Mutations in a nanobody designed against a Streptomyces SH3 domain-containing protein

The starting design is a 125-residue nanobody, modelled with its CDR3 loop and one framework face against strands and loops of an SH3 domain-containing protein from Streptomyces. All structures described here, and all gains, losses and neutral effects, are computational estimates rather than measurements.

Target, possibly a single domain of the protein: MSAADAPAQPFSIGPIWRDSNVRSGPSLESPVQKLLLPDDGVSYDALGWVTGDEVVEGENPKGVIISDIWFELAMGGWCSAVNFDQETVARVVAGH

Starting binder: EVQLVESGGGLVQPGGSLRLSCAASRFTFSDYYMYWVRQAPGKGLEWVSEIDPDGSSTKYPDSVKGRFTISRDNAKNTLYLQMNSLRPEDTAVYYCAALKPLPGGYQPDSSFFYRGQGTLVTVSS

Predicted complex (target, then binder):
Amino acid sequence: MSAADAPAQPFSIGPIWRDSNVRSGPSLESPVQKLLLPDDGVSYDALGWVTGDEVVEGENPKGVIISDIWFELAMGGWCSAVNFDQETVARVVAGH
Amino acid sequence: EVQLVESGGGLVQPGGSLRLSCAASRFTFSDYYMYWVRQAPGKGLEWVSEIDPDGSSTKYPDSVKGRFTISRDNAKNTLYLQMNSLRPEDTAVYYCAALKPLPGGYQPDSSFFYRGQGTLVTVSS
């Protein structure tokens, strides 16, 4: 089997540090499908990431987060990267 | 609609100072968190400062702390950024931005209500 036939590997992201909407697309105009609540030790499989609408998060204790990165979750739907630990976001975005 | 107009940018030598202003209109300025953000050439947006609605609390990233001071004058609907000890890496387009807090704090997927068109700051010898 060649590398071209291998399925894309999901990568792990999480936990979230605050509530995160799961939307039908990487846009603030896309309907919210569900709400994820923070739970230490809970991670999510992501299929990939894209750039989408810009989101601003001002309640993080480490400072203000501004990002247009969105993760597609393997369970379905899209989450803004601002709700995840930003060191983890940088690592997975650089690696995928 | 909301208007935010930045001014005060220009060319300055390293070690110099500039004061940016942001004139706000068509919203209740004193209800909003206000921000300065910047975008250097070829880079993403970087948060530079935050000030709460009544001006009692400010935040800065380490890259500017001690050199930049955000302030606001709610009677004049104006936001300011005093930039001292400027360095070449401070070169960027600077934007002011507004975010309204909701009852009970921020909600998921907050976004800047508005961002102005920006003012260019160039720090070069």

Numbering is sequential along each chain and follows no antibody scheme. In the binder's CDR3, P108 and D109 meet target N21, D109 pairs with target R23, and S110 forms a main-chain hydrogen bond with target V56. Binder Y35, V37, L45, W47, E50, L99 and F112 cover a nonpolar surface comprising target V56, V64 and I66, while binder R115 forms a salt bridge with target E54. Each round mutates the parent sequence, meaning the best design so far.

Round 1 introduces D109H, replacing the aspartate that pairs with target R23, hydrogen-bonds to N21 and rests against L28. Predicted affinity falls, and the parent sequence stays. The histidine cannot be placed reliably, but losing the negative charge beside R23 is a plausible cause.

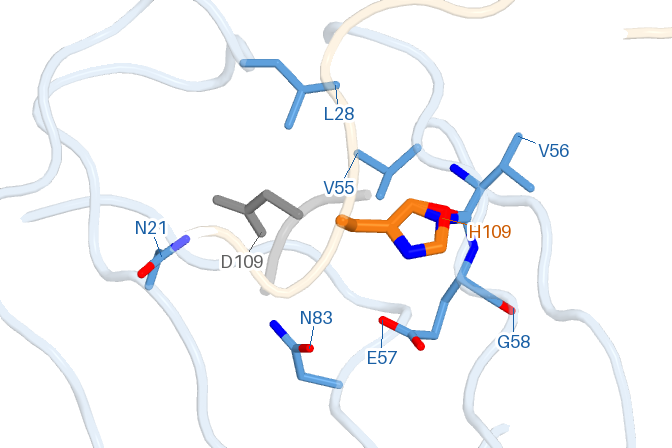
D109H near target N21, L28 and V55, with the old side chain in gray, the new one in orange and target residues in blue. Here and below, any dashes link polar atoms that lie close in one sampled model; the text counts only contacts that most of the models share.

Round 2 tests F112W, at a phenylalanine lying against target V56 and I66. So edited, the binder is expected to bind about as strongly, and F112 is retained. The tryptophan's placement is uncertain, though the result suggests that this patch tolerates a larger aromatic ring without rewarding it.

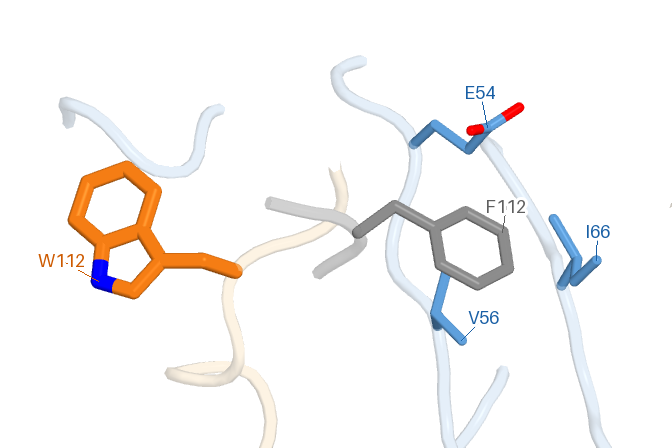
F112W, overlaid on the earlier design's pose, with target E54, V56 and I66.

Round 3 combines E50I+P108L+D109R. In the parent sequence, E50 touches target V64, P108 touches target D19 and N21, and D109 pairs with target R23. The variant ranks lower for predicted binding and is dropped. No dependable pose emerges; an arginine facing R23 could be repelled, but the mutations' effects cannot be separated.

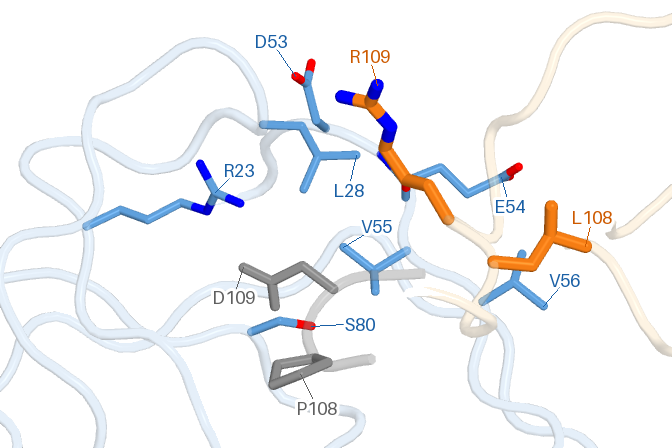
D109R and P108L, overlaid on the earlier pose, with target R23, L28 and D53.

Round 4 makes D109T, putting a small neutral residue where aspartate engages target N21 and R23. The computed outcome is a loss, so D109 remains. The new contacts are unresolved, but although threonine can form hydrogen bonds, its lack of charge probably leaves R23 without a partner.

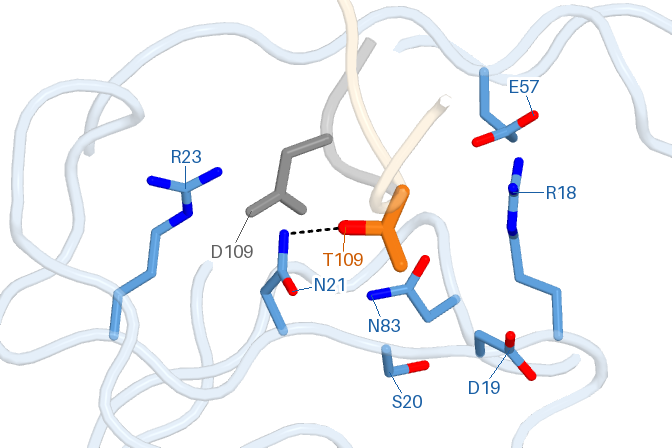
D109T among target N21, R23 and N83.

Round 5 applies P108H+D109E+S111R. P108 lies on target D19 and N21, D109 engages target N21, R23 and L28, and S111 only grazes target L28, E54 and V56. Against the parent sequence, predicted binding is better, and all three mutations are carried forward.

H108 now leans on target R18 and hydrogen-bonds to the D19 backbone. E109 keeps the links to target R23 and N21, adds hydrogen bonds to N83 and the N21 backbone, and touches V55. R111 lies along target L28 and forms a salt bridge with D53. Longer side chains appear to reach more partners, although this round alone cannot apportion credit.

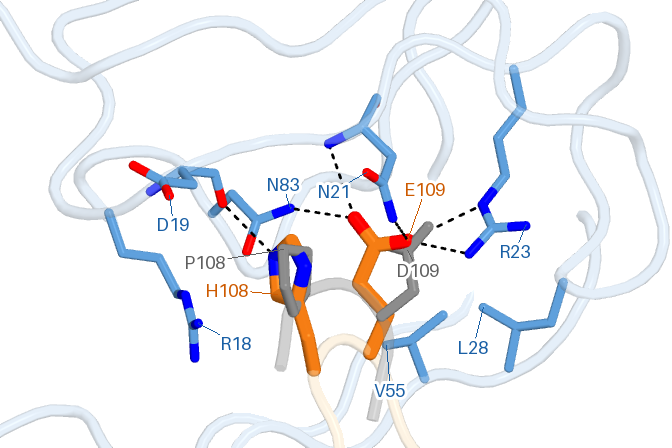
D109E and P108H with target R18, D19, N21, R23 and N83.

Round 6 introduces Y35V+Y106H+H108Q, where Y35 contacts target V64, Y106 contacts target E59, and H108 engages target R18 and D19. Modelled affinity falls, and the parent sequence stands. V35 and H106 make only glancing contact, while Q108 trades the histidine's interactions for a hydrogen bond to target N21. Looser packing at any of these sites could be responsible.

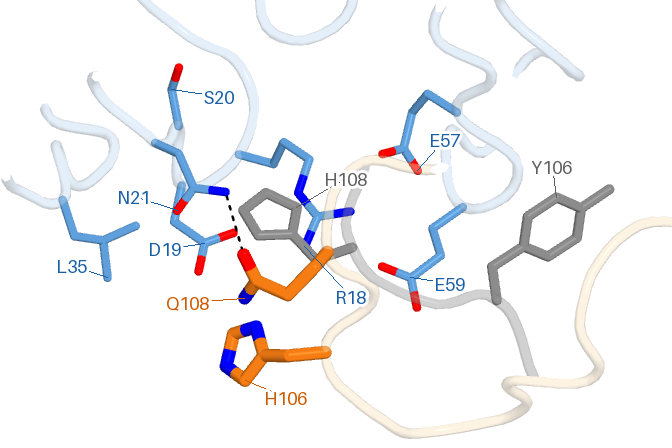
H108Q and Y106H with target R18, D19, N21 and E59.

Round 7 tests Y35P+R111K+F112R. Y35 covers target V64, R111 meets target L28 and D53, and F112 covers target V56 and I66. This binder is predicted to bind far less strongly and is set aside. Its pose is uncertain. Proline may distort the strand at position 35, and arginine would put a charge on a nonpolar patch, but neither effect is isolated.

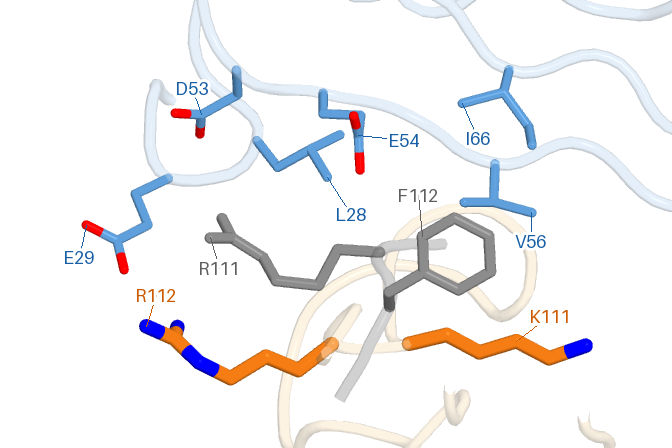
R111K and F112R, overlaid on the earlier pose, with target L28, D53, V56 and I66.

Round 8 makes E109F, removing the glutamate that links target N21, R23 and N83. Benchmarked against the parent sequence, the variant ranks far lower for predicted binding, and E109 stays. The ring has no reliable position, and presumably suits this polar site poorly because it offers neither a charge nor the glutamate's hydrogen bonds.

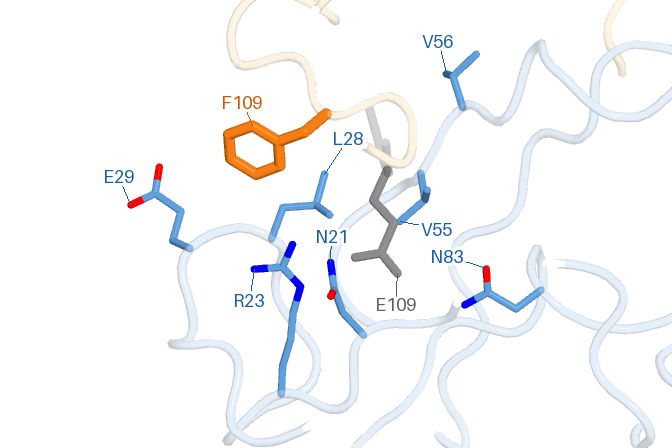
E109F with target N21, R23, V55 and N83.

Round 9 is the reversion R111S, at the arginine that lies on target L28 and pairs with D53. The predicted outcome is a loss, and R111 is kept. Although the serine's contacts are undetermined, this single change indicates that the arginine contributes in its own right, probably through its salt bridge and long aliphatic stem.

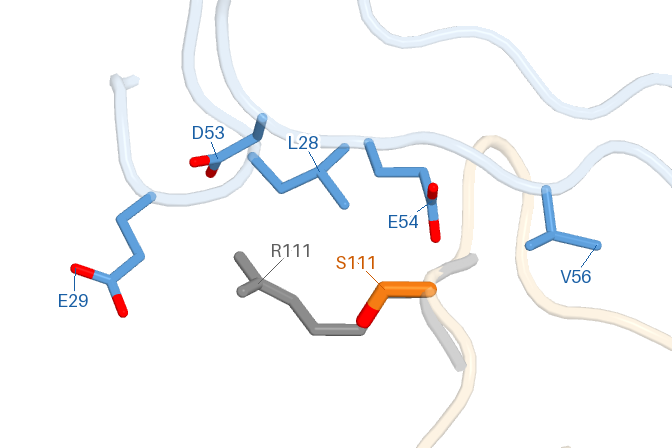
R111S beside target L28, E29 and D53.

Round 10 places E109W at the glutamate held by target N21, R23 and N83. Relative to the parent sequence, computed binding is worse, and the mutation is discarded. No trustworthy pose is obtained. Tryptophan's bulk and hydrogen-bond donor apparently cannot substitute for a carboxylate.

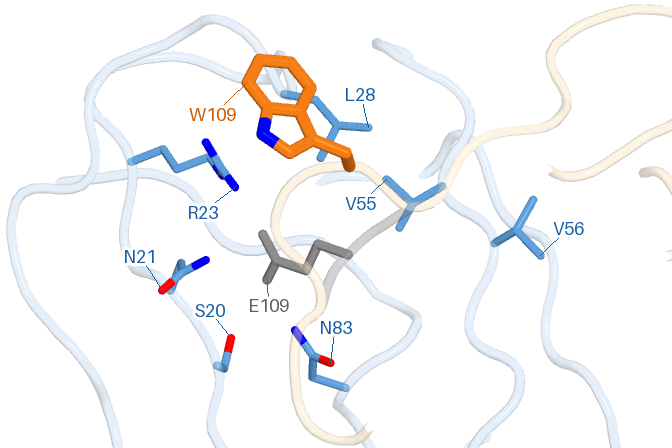
E109W, overlaid on the earlier pose, with target N21, R23 and N83.

Round 11 introduces Y35R in CDR1, where tyrosine rests on target V64. Predicted affinity falls sharply, so Y35 remains. The arginine's contacts are unknown, but exchanging an aromatic ring for a charge next to valine is likely to be costly.

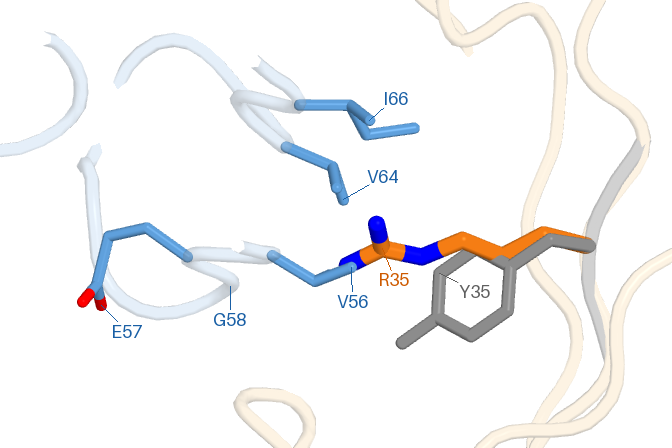
Y35R, overlaid on the earlier pose, with target V56, V64 and I66.

Round 12 tests S110V, at a serine whose backbone hydrogen-bonds to that of target V56. The edited binder is expected to bind far more strongly and becomes the parent sequence. V110 preserves the hydrogen bond and also presses against V56. The added nonpolar contact probably explains the gain, perhaps helped by valine's preference for an extended backbone.

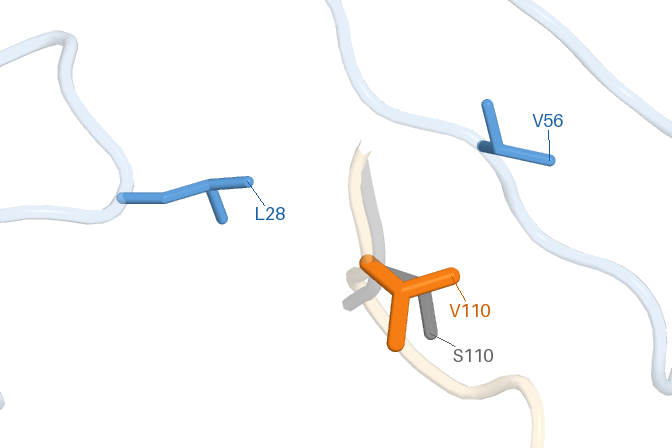
S110V with target L28 and V56.

Round 13 combines Q107K+E109M+F112N. Q107 hydrogen-bonds through its backbone to target G58 and E59, E109 occupies the polar site around target R23, and F112 lies on target V56 and I66. The variant ranks far below the parent sequence for predicted binding and is dropped. Its geometry is unsettled. Losing the acid fits earlier results at position 109, though the other mutations may share the blame.

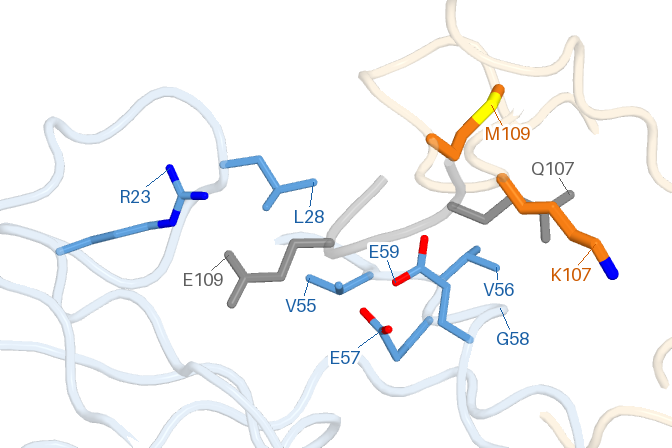
E109M and Q107K, overlaid on the earlier pose, with target R23, G58 and E59.

Round 14 makes Q107L alone, at the glutamine that touches target G58 and bonds through its backbone to G58 and E59. The computed outcome is a gain, and L107 enters the parent sequence. Leucine keeps the same contacts, so these do not explain the result. Neighbouring H108 regains its hydrogen bond to the target D19 backbone, suggesting that the loop settles more favorably.

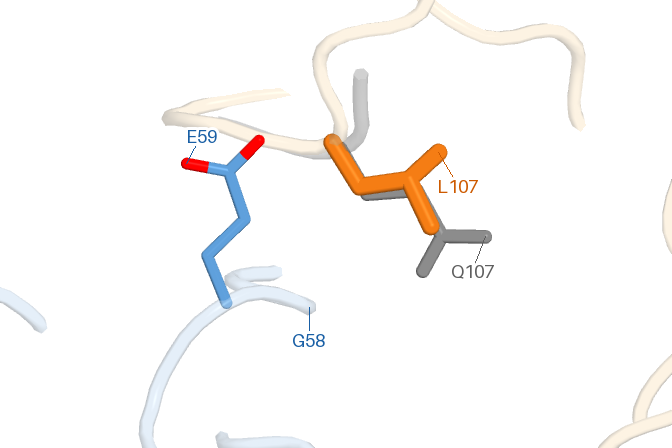
Q107L beside target G58 and E59.

Round 15 applies L107H to that leucine, which rests on target G58 and bonds to G58 and E59. Compared with the parent sequence, predicted binding is worse, and L107 stays. H107 retains the backbone bonds but no longer lies against G58. Binder Y106 gains a hydrogen bond to target R18, while H108 loses its bond to target D19, again suggesting that position 107 influences how its neighbours sit.

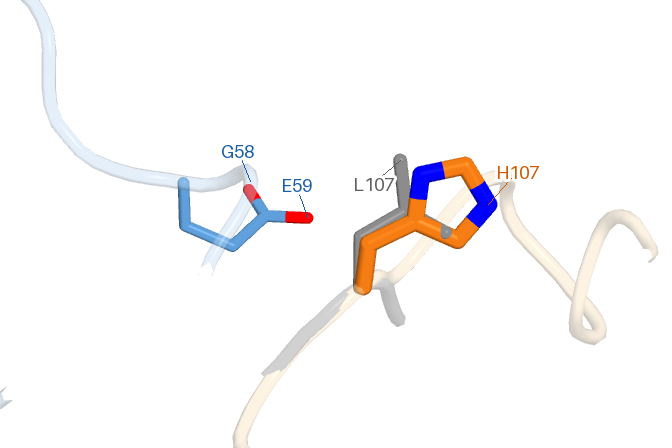
L107H beside target G58 and E59.

Round 16 introduces H108A, at a histidine that now contacts and hydrogen-bonds to target R18 and E57, besides bonding to the D19 backbone. Modelled affinity drops steeply, and H108 is retained. Alanine merely brushes target R18, V56, E57 and E59. Binder E109 gains a main-chain bond to target V56, which apparently cannot offset the missing ring and its polar contacts.

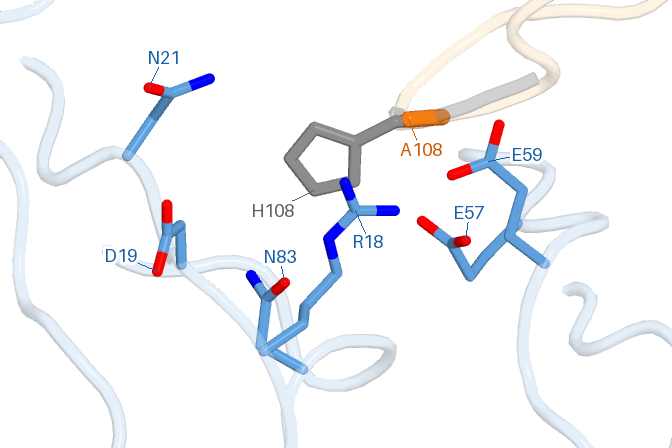
H108A with target R18, D19 and E57.

Round 17 tests Y106N+R111S+F112H. Y106 only skims target E59, R111 lies on target L28 and now pairs with both E29 and D53, and F112 covers target V56 and I66. The variant is predicted to bind far less strongly and is not kept. It yields no reliable pose. R111S is unfavorable alone in round 9, and a more polar ring at position 112 may add to the cost.

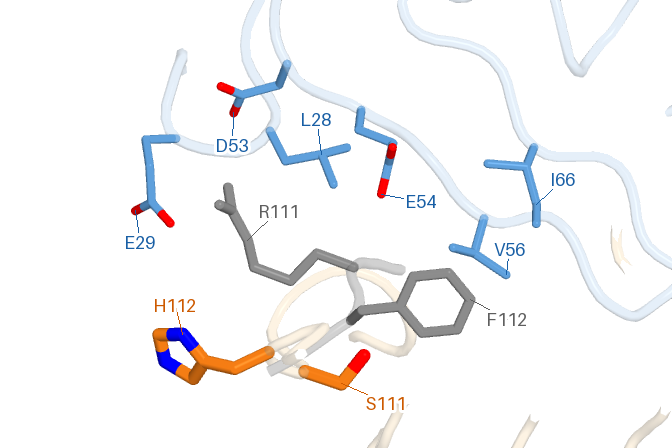
R111S and F112H, overlaid on the earlier pose, with target L28, E29, D53, V56 and I66.

The best design overall comes from round 14 and carries Q107L+P108H+D109E+S110V+S111R. It ranks far above the starting design for predicted binding, and its interface is modelled with confidence.

Final binder: EVQLVESGGGLVQPGGSLRLSCAASRFTFSDYYMYWVRQAPGKGLEWVSEIDPDGSSTKYPDSVKGRFTISRDNAKNTLYLQMNSLRPEDTAVYYCAALKPLPGGYLHEVRFFYRGQGTLVTVSS

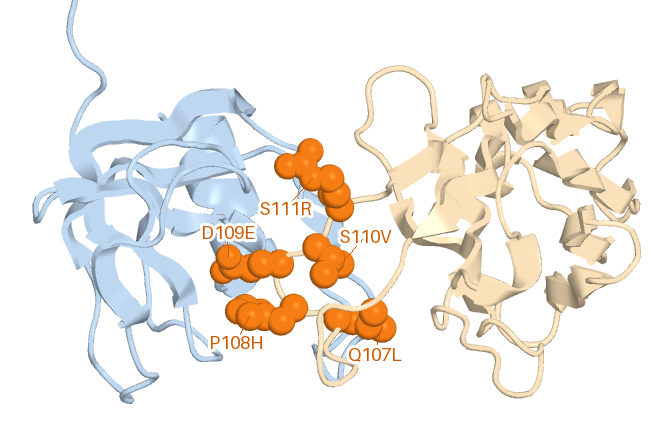
The final complex, with the target in pale blue, the binder in pale orange and side chains that differ from the start as orange spheres.

Against this target, the predictions favor an interface carried by binder positions 107 to 112, with backbone hydrogen bonds to target V56 and G58. On the polar surfaces, they favor histidine at 108 for target R18, D19 and E57, an acid at 109 for target N21 and R23, and arginine at 111 for target L28, E29 and D53. Glutamate at 109 also reaches target N83, although it is never compared with aspartate in isolation.

The favored nonpolar residues are leucine at 107, valine at 110 against target V56, and phenylalanine at 112 over target V56 and I66, where tryptophan does about as well. Binder Y35 is best kept against target V64, and the unmutated V37, L45, W47, L99 and R115 complete the modelled interface. The predictions argue against removing the acid at 109, cutting back the side chains at 108 or 111, and placing histidine at 107 or arginine at 35. Polar or charged residues at 112 also look unfavorable, though that evidence comes only from combined mutations.